The target is a DUF1573 domain-containing protein from Bacteroidota.

Target sequence: MGKLFLILAFAFLLACNNHEKRQNISVPEKTGAWAMFEIRKEFHNFGTLHDGEIVSYPFWFKNPGEAPLKITGTDTDCGCIQLSVPEYGIAPGDSAYIEVTYNSAGDVGKVIKTITVFANIKEKKIQFHIAADVKNKWIELNN

Starting nanobody, numbered sequentially along the chain: QVQLVESGGGLVQPGRSLRLSCAASGYISSVNVMAWYRQAPGKQRELVASISGDDDAAYADSVKGRFTISRDNGKNTVYLQMNSLKPEDTAVYYCNVSLGNYWGQGTQVTVSS

Co-folded model of the target and the binder:
């Protein structure tokens, strides 16, 4: 009698744990479903900047995939760029933006900078760019 | 060290307009992006509109043509003009500055007969 009741109580606790396991096995994350990163514009030209100007631009993107989109890392080709990225997962169908801040100090002439974003997408990464034409006094003085 | 304060929410009938304001206290660079988000009951927060330091505005598809984001000359206040309001626009609206991750406490907009 007592051992049989203990077995039934243990089976009930396993049923509760199974419910939590089912909830923890969400379909999009466990079934090989992928997020997708659909950027609105792959390129932004800040135009003419004077040396030292700081500018920023929001690159909108959408997740048309089947899993929550998570940004797992970023890379830039210089320390002149600061990124602000969403710290949360972007649900399927939702939009967000990455703010790119460019400091033109120390650059001269026409520049193109590459931003790389790593995410849980099939391609592993996506790239987009900014451009500017930096006018500075150092070039003018050396005329 | 930035505080954002939203205002202008309220209860309105469908088809009416509201203008939300977000005033920043503290320093915000004129180049920073400011944005409006909204969160309806039982839904995730969604991005509604953004405005760059160059006054380049972008919008969610659900609000294009009805909502207009703008910024004052001092760039310390951002506005959301909401025209042709629908019951689907009912939400708490939040102002955001992404650099430093600053958020206001939100203002309620209710569109109902």
């Amino acid at each position: 009698m007592g051992k049989l009741f203990l077995i039934l109580a243990f089976a009930f606790l396993l049923a509760c744990n199974n419910h939590e396991k089912r909830q923890n096995i969400s379909v999009p994350e466990k079934t090989g479903a992928w997020a997708m990163f659909e950027i609105r514009k792959e390129f932004h030209n800040f135009g003419t900047l004077h040396d030292g100007e700081i500018v920023s631009y929001p690159f909108w993107f959408k997740n048309p995939g089947e899993a929550p989109l998570k940004i797992t890392g970023t890379d830039t080709d210089c320390g002149c760029i600061q990124l602000s990225v969403p710290e949360y997962g972007i649900a399927p169908g939702d939009s967000a933006y990455i703010e790119v801040t460019y400091n033109s100090a120390g650059d001269v002439g026409k520049v193109i900078k590459t931003i790389t974003v790593f995410a849980n997408i099939k391609e592993k990464k996506i790239q987009f760019h900014i451009a500017a034409d930096v006018k500075n006094k150092w070039i003018e003085l050396n005329n | 060290q930035v505080q954002l304060v939203e205002s202008g929410g309220g209860l309105v009938q469908p088809g009416r307009s509201l203008r939300l304001s977000c005033a920043a206290s503290g320093y915000i660079s004129s180049v920073n992006v400011m944005a409006w988000y909204r969160q309806a009951p039982g839904k995730q927060r969604e991005l509604v509109a953004s405005i760059s330091g160059d006054d380049d505005a972008a919008y969610a598809d659900s609000v294009k043509g009805r909502f207009t984001i703008s910024r004052d000359n001092g760039k310390n206040t951002v506005y959301l003009q909401m025209n042709s309001l629908k019951p689907e626009d009912t939400a708490v609206y939040y102002c955001n500055v992404s650099l430093g991750n600053y958020w206001g406490q939100g203002t309620q907009v209710t569109v109902s007969s």

All structures and effects described here are computed, not measured in experiments.

## Step 1

The binder's Ser50 hydrogen-bonds to the target's Trp60, and both it and Ala58 rest against that ring. What follows from Ser50 to Gln with Ala58 to Ser?

The result is a large predicted loss, with no reliable placement of the binder. Glutamine may crowd Trp60, though either mutation could be responsible.

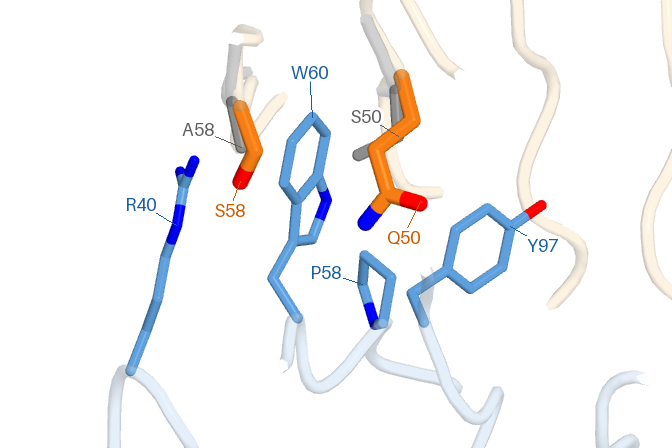
Ser50 to Gln and Ala58 to Ser on the parent's pose near Trp60, with old side chains gray, new ones orange and target residues blue. Dashes in these pictures mark polar contacts in a single prediction; the text follows the consensus of the predictions, so the two can differ.

## Step 2

The binder's Tyr59 makes a backbone hydrogen bond to the target's Arg40, while Ser98 touches target Tyr97 and hydrogen-bonds to Ser84 and Glu99. How does Tyr59 to Asn with Ser98 to Arg fare?

Predicted affinity decreases sharply, and the binding mode becomes uncertain. Arginine could pair with Glu99 in principle, but may be too long here.

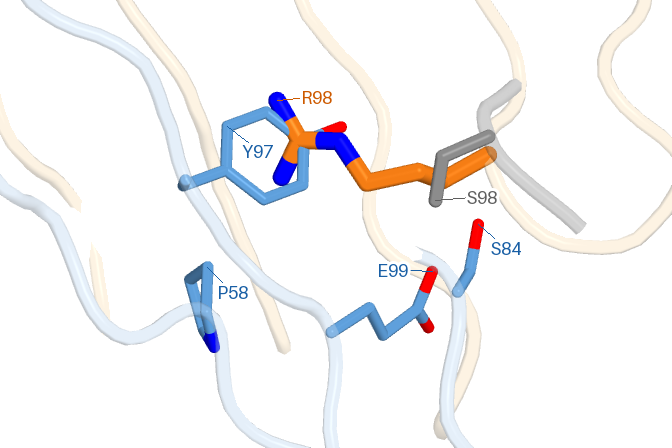
Ser98 to Arg on the parent's pose, near target Ser84, Tyr97 and Glu99.

## Step 3

The binder's Ser50 bonds to target Trp60, and its Leu99 only grazes target Gln82, Ser84 and Glu99. What about Ser50 to His with Leu99 to Tyr?

The pair is predicted to be very damaging. No dependable complex emerges, perhaps because one or both rings lack room.

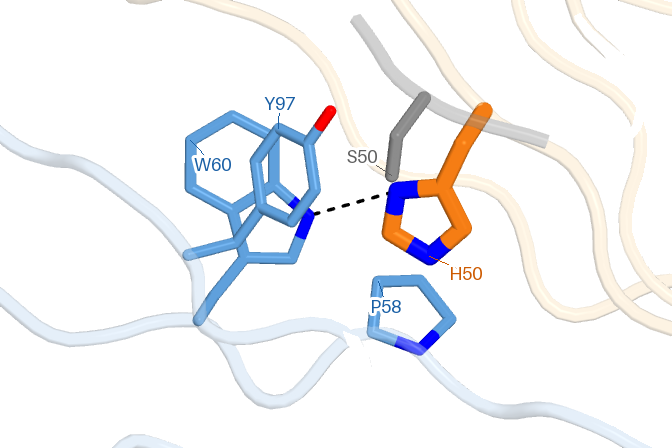
Ser50 to His, near target Pro58, Trp60 and Tyr97.

## Step 4

The binder's Val31 lies against target Ile54 and Val55, its backbone bonded to Ser56. What happens with Val31 to Gln, plus Ser98 to Pro beside target Tyr97 and Glu99?

This variant is predicted to bind far more weakly and has no clear placement. Glutamine may suit the nonpolar patch poorly, and proline removes a hydroxyl while constraining CDR3.

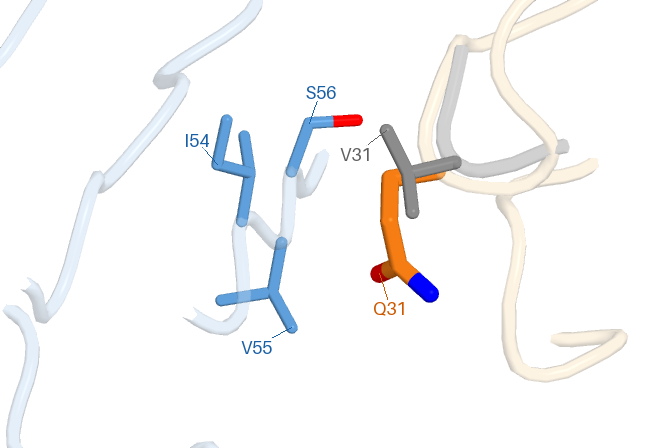
Val31 to Gln on the parent's pose, near target Ile54, Val55 and Ser56.

## Step 5

At the same two contact sites, what do the binder mutations Val31 to Leu and Ser98 to Ile do?

They are expected to reduce affinity greatly, leaving the docking unresolved. Leucine preserves nonpolar character, so suspicion falls on isoleucine, which cannot make serine's side-chain hydrogen bonds. Neither is tested alone.

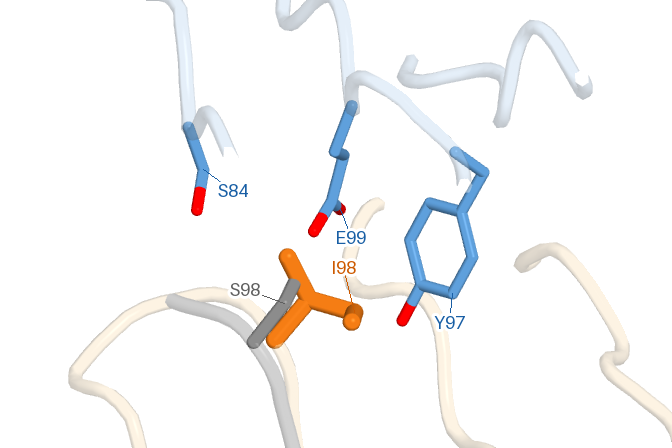
Ser98 to Ile on the parent's pose, near target Ser84, Tyr97 and Glu99.

## Step 6

The binder's Val33 contacts target Pro58, Tyr97 and Glu99, with a backbone hydrogen bond to the last. What comes of Val33 to Ala with Ser98 to Lys, also beside Glu99?

A large predicted loss follows, without a credible binding mode. Alanine offers less packing surface, and lysine may be too long.

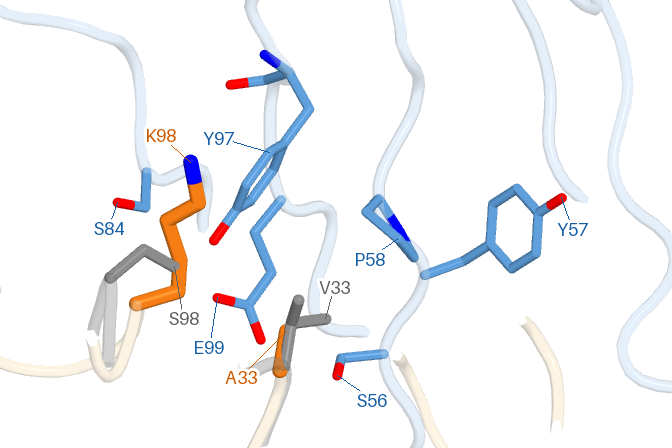
Val33 to Ala and Ser98 to Lys on the parent's pose, near target Pro58, Tyr97 and Glu99.

## Step 7

How does Val33 to Thr alone fare, at the binder position facing target Pro58, Tyr97 and Glu99?

Predicted affinity increases, and this variant becomes the parent. Thr33 keeps the Pro58 and Tyr97 contacts and the backbone bond, and adds a side-chain hydrogen bond to Glu99. The binder's Ser52 also meets Pro58. Threonine probably works by retaining valine's branched shape while offering the carboxylate a hydroxyl.

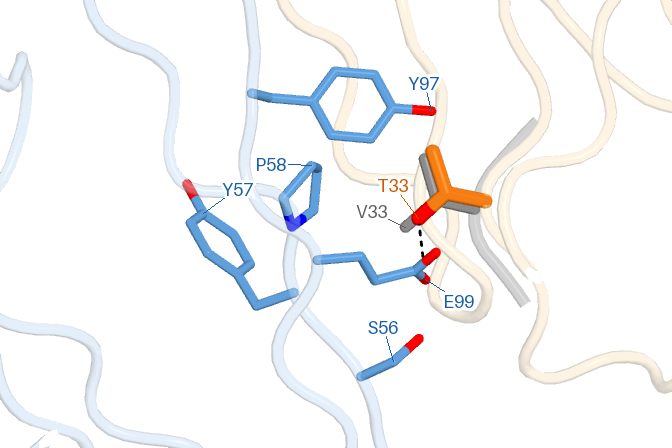
Val33 to Thr, near target Pro58, Tyr97 and Glu99.

## Step 8

The binder's Ala35 lightly brushes target Tyr97. What is the effect of Ala35 to Trp?

It is predicted to be highly damaging, and the binder cannot be placed reliably. A light contact need not mean spare room, and the indole probably does not fit.

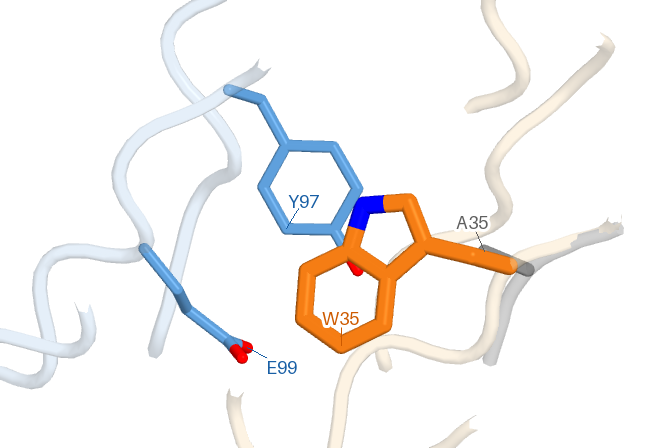
Ala35 to Trp on the parent's pose, near target Tyr97 and Glu99.

## Step 9

The binder's Asn32 grazes target Glu99, while Ser98 hydrogen-bonds to it and touches Tyr97. What about Asn32 to Leu with Ser98 to Pro?

Predicted affinity decreases steeply. The binder shifts, with Leu32 skimming target Ile54, Val55 and Ser56, and Pro98 against Glu99. Thr33 loses its Tyr97 contact and backbone bond to Glu99, and Ser52 leaves Pro58. Proline may be reshaping CDR3 and displacing these contacts.

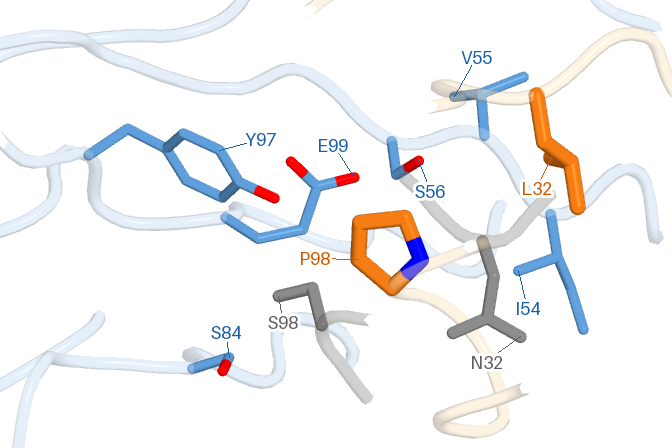
Ser98 to Pro and Asn32 to Leu, near target Val55, Ser56, Tyr97 and Glu99.

## Step 10

The binder's Asp55 has no lasting contact with the target. What does Asp55 to Gly do?

It brings a predicted loss. Gly55 makes no steady contact either, but target Glu99 loses its hydrogen bonds to the Thr33 backbone and to Ser98. A more flexible CDR2 might explain this indirect effect.

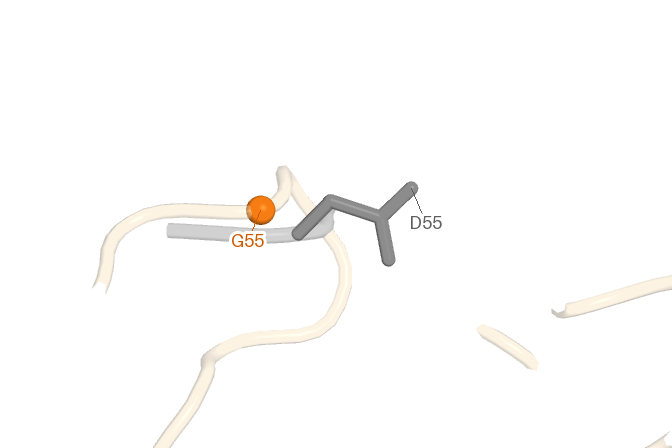
Asp55 to Gly, with no target residue close enough to draw.

## Step 11

The binder's Asn101, in CDR3, also lacks a stable target contact. How does Asn101 to Arg turn out?

The variant is predicted to bind much more weakly, with no trustworthy docking. The contacts do not explain why.

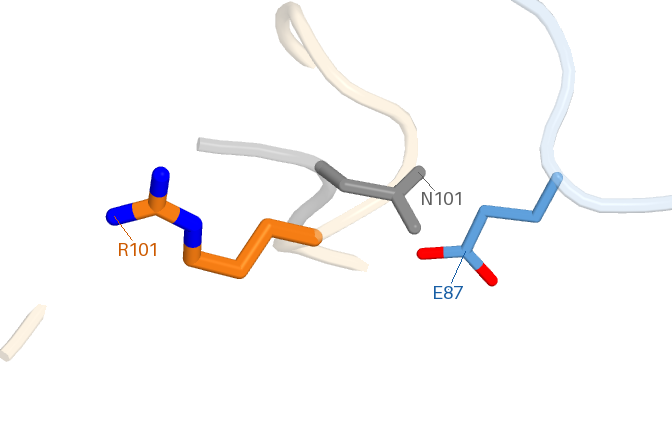
Asn101 to Arg on the parent's pose, near target Glu87.

## Step 12

The binder's Ser50 still touches and hydrogen-bonds to target Trp60. What follows from Ser50 to Tyr alone?

This is expected to reduce affinity severely, and no convincing complex forms. Together with the glutamine and histidine variants, it suggests that space beside Trp60 is tight.

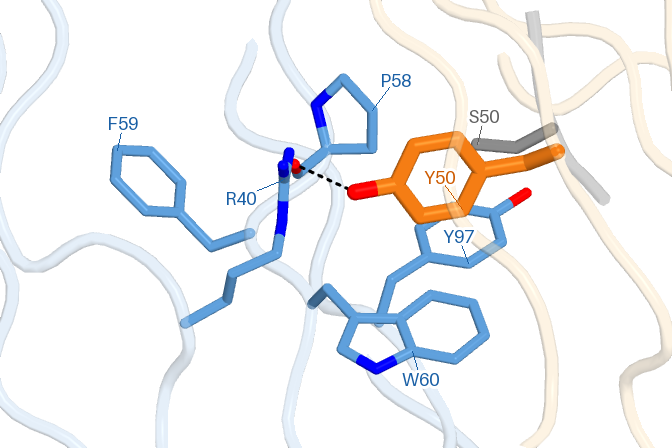
Ser50 to Tyr, near target Pro58, Trp60 and Tyr97.

## Step 13

The binder's Asn32 grazes target Glu99, and Ala58 rests on Trp60. What happens with Asn32 to Leu and Ala58 to Gly?

The pair gives a predicted gain, and both mutations join Thr33 in the new parent. Leu32 only brushes target Ser56 and Glu99, as Gly58 does Arg40 and Trp60. These faint contacts do not explain the gain, and neither mutation can take sole credit. Leu32 is evidently tolerated here, which points toward proline in step 9.

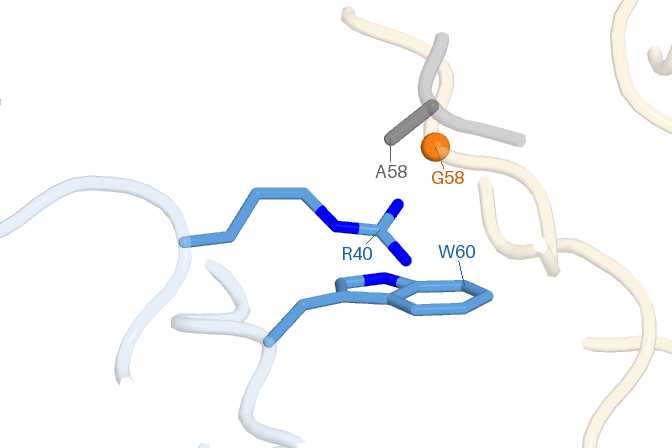
Ala58 to Gly, near target Arg40 and Trp60.

## Step 14

The binder's Ser52 sits against target Pro58, and Ser98 now only skims Ser84, Tyr97 and Glu99. How does Ser52 to Ala with Ser98 to Pro fare?

Predicted affinity decreases. The binder shifts, putting Ala52 on target Tyr57 and Pro98 on Glu99. Thr33 gains hydrogen bonds to Ser56 and leans on Glu99, but loses its backbone bond there and its Tyr97 contact. The exchange appears unfavorable.

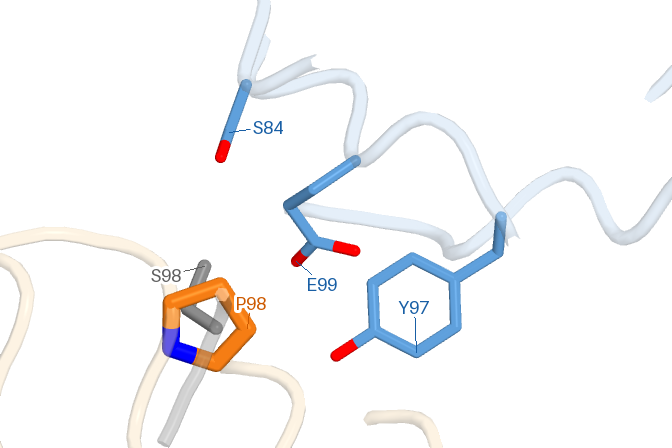
Ser98 to Pro, near target Ser84, Tyr97 and Glu99.

## Step 15

The binder's Val31 contacts target Val55, and Ser52 contacts Pro58. What about Val31 to Ser with Ser52 to Ala?

The predicted loss is large. Ser31 still touches Val55, though with less nonpolar surface. Ala52 again moves to Tyr57, and Thr33 again trades Tyr97 and its Glu99 backbone bond for Ser56. The repetition suggests that the shared Ala52 drives this rearrangement.

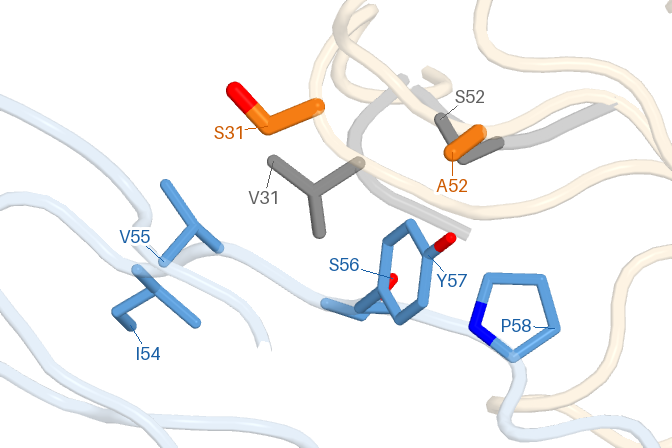
Val31 to Ser and Ser52 to Ala, near target Val55, Tyr57 and Pro58.

## Step 16

The binder's Thr33 touches target Pro58 and Tyr97 and bonds to Glu99, while Ser50 bonds to Trp60. What comes of Thr33 to Met with Ser50 to Val?

They are predicted to be strongly damaging, leaving the binder's position uncertain. Each replaces a hydrogen-bonding hydroxyl with nonpolar bulk, so either could be the cause.

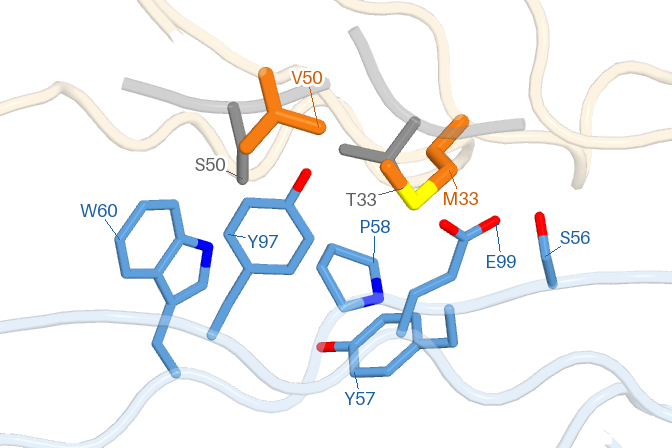
Thr33 to Met and Ser50 to Val, near target Pro58, Trp60, Tyr97 and Glu99.

## Step 17

The binder's Gly58 makes only faint contact with target Arg40 and Trp60. What does Gly58 to Asn do?

It is predicted to bind more weakly. Yet Asn58 hydrogen-bonds to Arg40 and lies against Trp60, and the binder's Glu46 no longer sits near the like-charged target Asp94. These apparently helpful changes leave the loss unexplained.

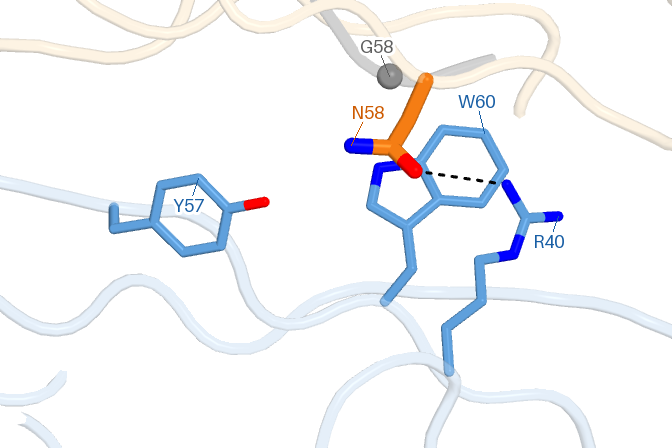
Gly58 to Asn, near target Arg40, Tyr57 and Trp60.

## Step 18

The binder's Ser52 touches target Pro58, and the Tyr59 backbone bonds to Arg40. How does Ser52 to Lys with Tyr59 to Leu turn out?

Predicted affinity decreases greatly, with no reliable binding mode. Lysine may crowd Pro58, or losing the tyrosine ring may unsettle CDR2.

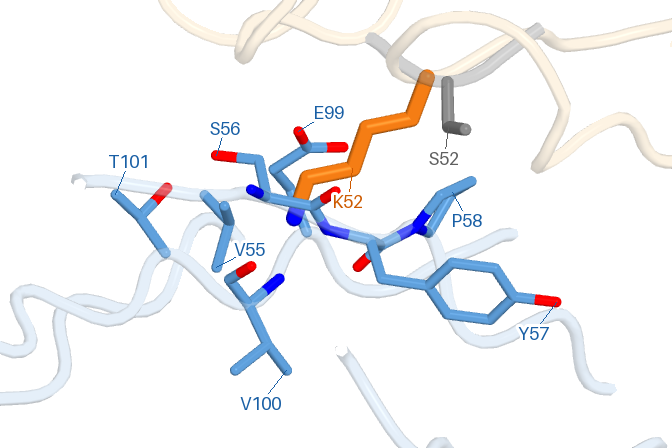
Ser52 to Lys on the parent's pose, near target Tyr57, Pro58 and Glu99.

## What the target favors

The best design comes from step 13 and carries Asn32 to Leu, Val33 to Thr and Ala58 to Gly. It is predicted to bind far more tightly than the start, although its modelled interface is only moderately certain.

Final sequence: QVQLVESGGGLVQPGRSLRLSCAASGYISSVLTMAWYRQAPGKQRELVASISGDDDAGYADSVKGRFTISRDNGKNTVYLQMNSLKPEDTAVYYCNVSLGNYWGQGTQVTVSS

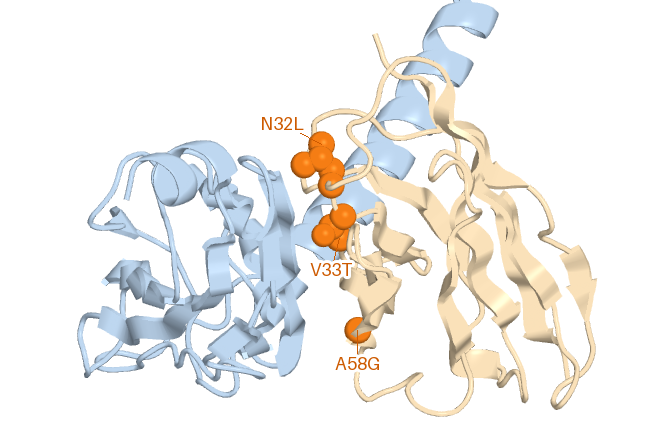
The final complex, target pale blue and binder pale orange, with side chains that differ from the start as orange spheres.

The predictions favor compact side chains against the target's exposed strands. The clearest case is threonine at binder position 33, which fits against Pro58 and Tyr97 while hydrogen-bonding to Glu99. Serines appear to suit position 50, beside Trp60, and position 52, beside Pro58. Alanine at 35 and glycine at 58, the latter introduced with Leu32, continue the pattern.

Nonpolar contacts come from the binder's Val31 on target Val55, Leu47 on Trp60, Ala96 and Tyr97, and Leu99 on Ser84, Val85 and Tyr97. On the polar side, the binder's Asp56 bonds to target Tyr57, its Tyr59 backbone to Arg40, and its Asp61 forms a salt bridge with Lys62.

The predictions argue against bulky rings at binder positions 35 and 50, and for keeping Ser98, although its replacements all come paired with other mutations. They also disfavor Asp55 to Gly and Asn101 to Arg, despite the lack of steady contacts there, and asparagine at 58, despite its added contacts.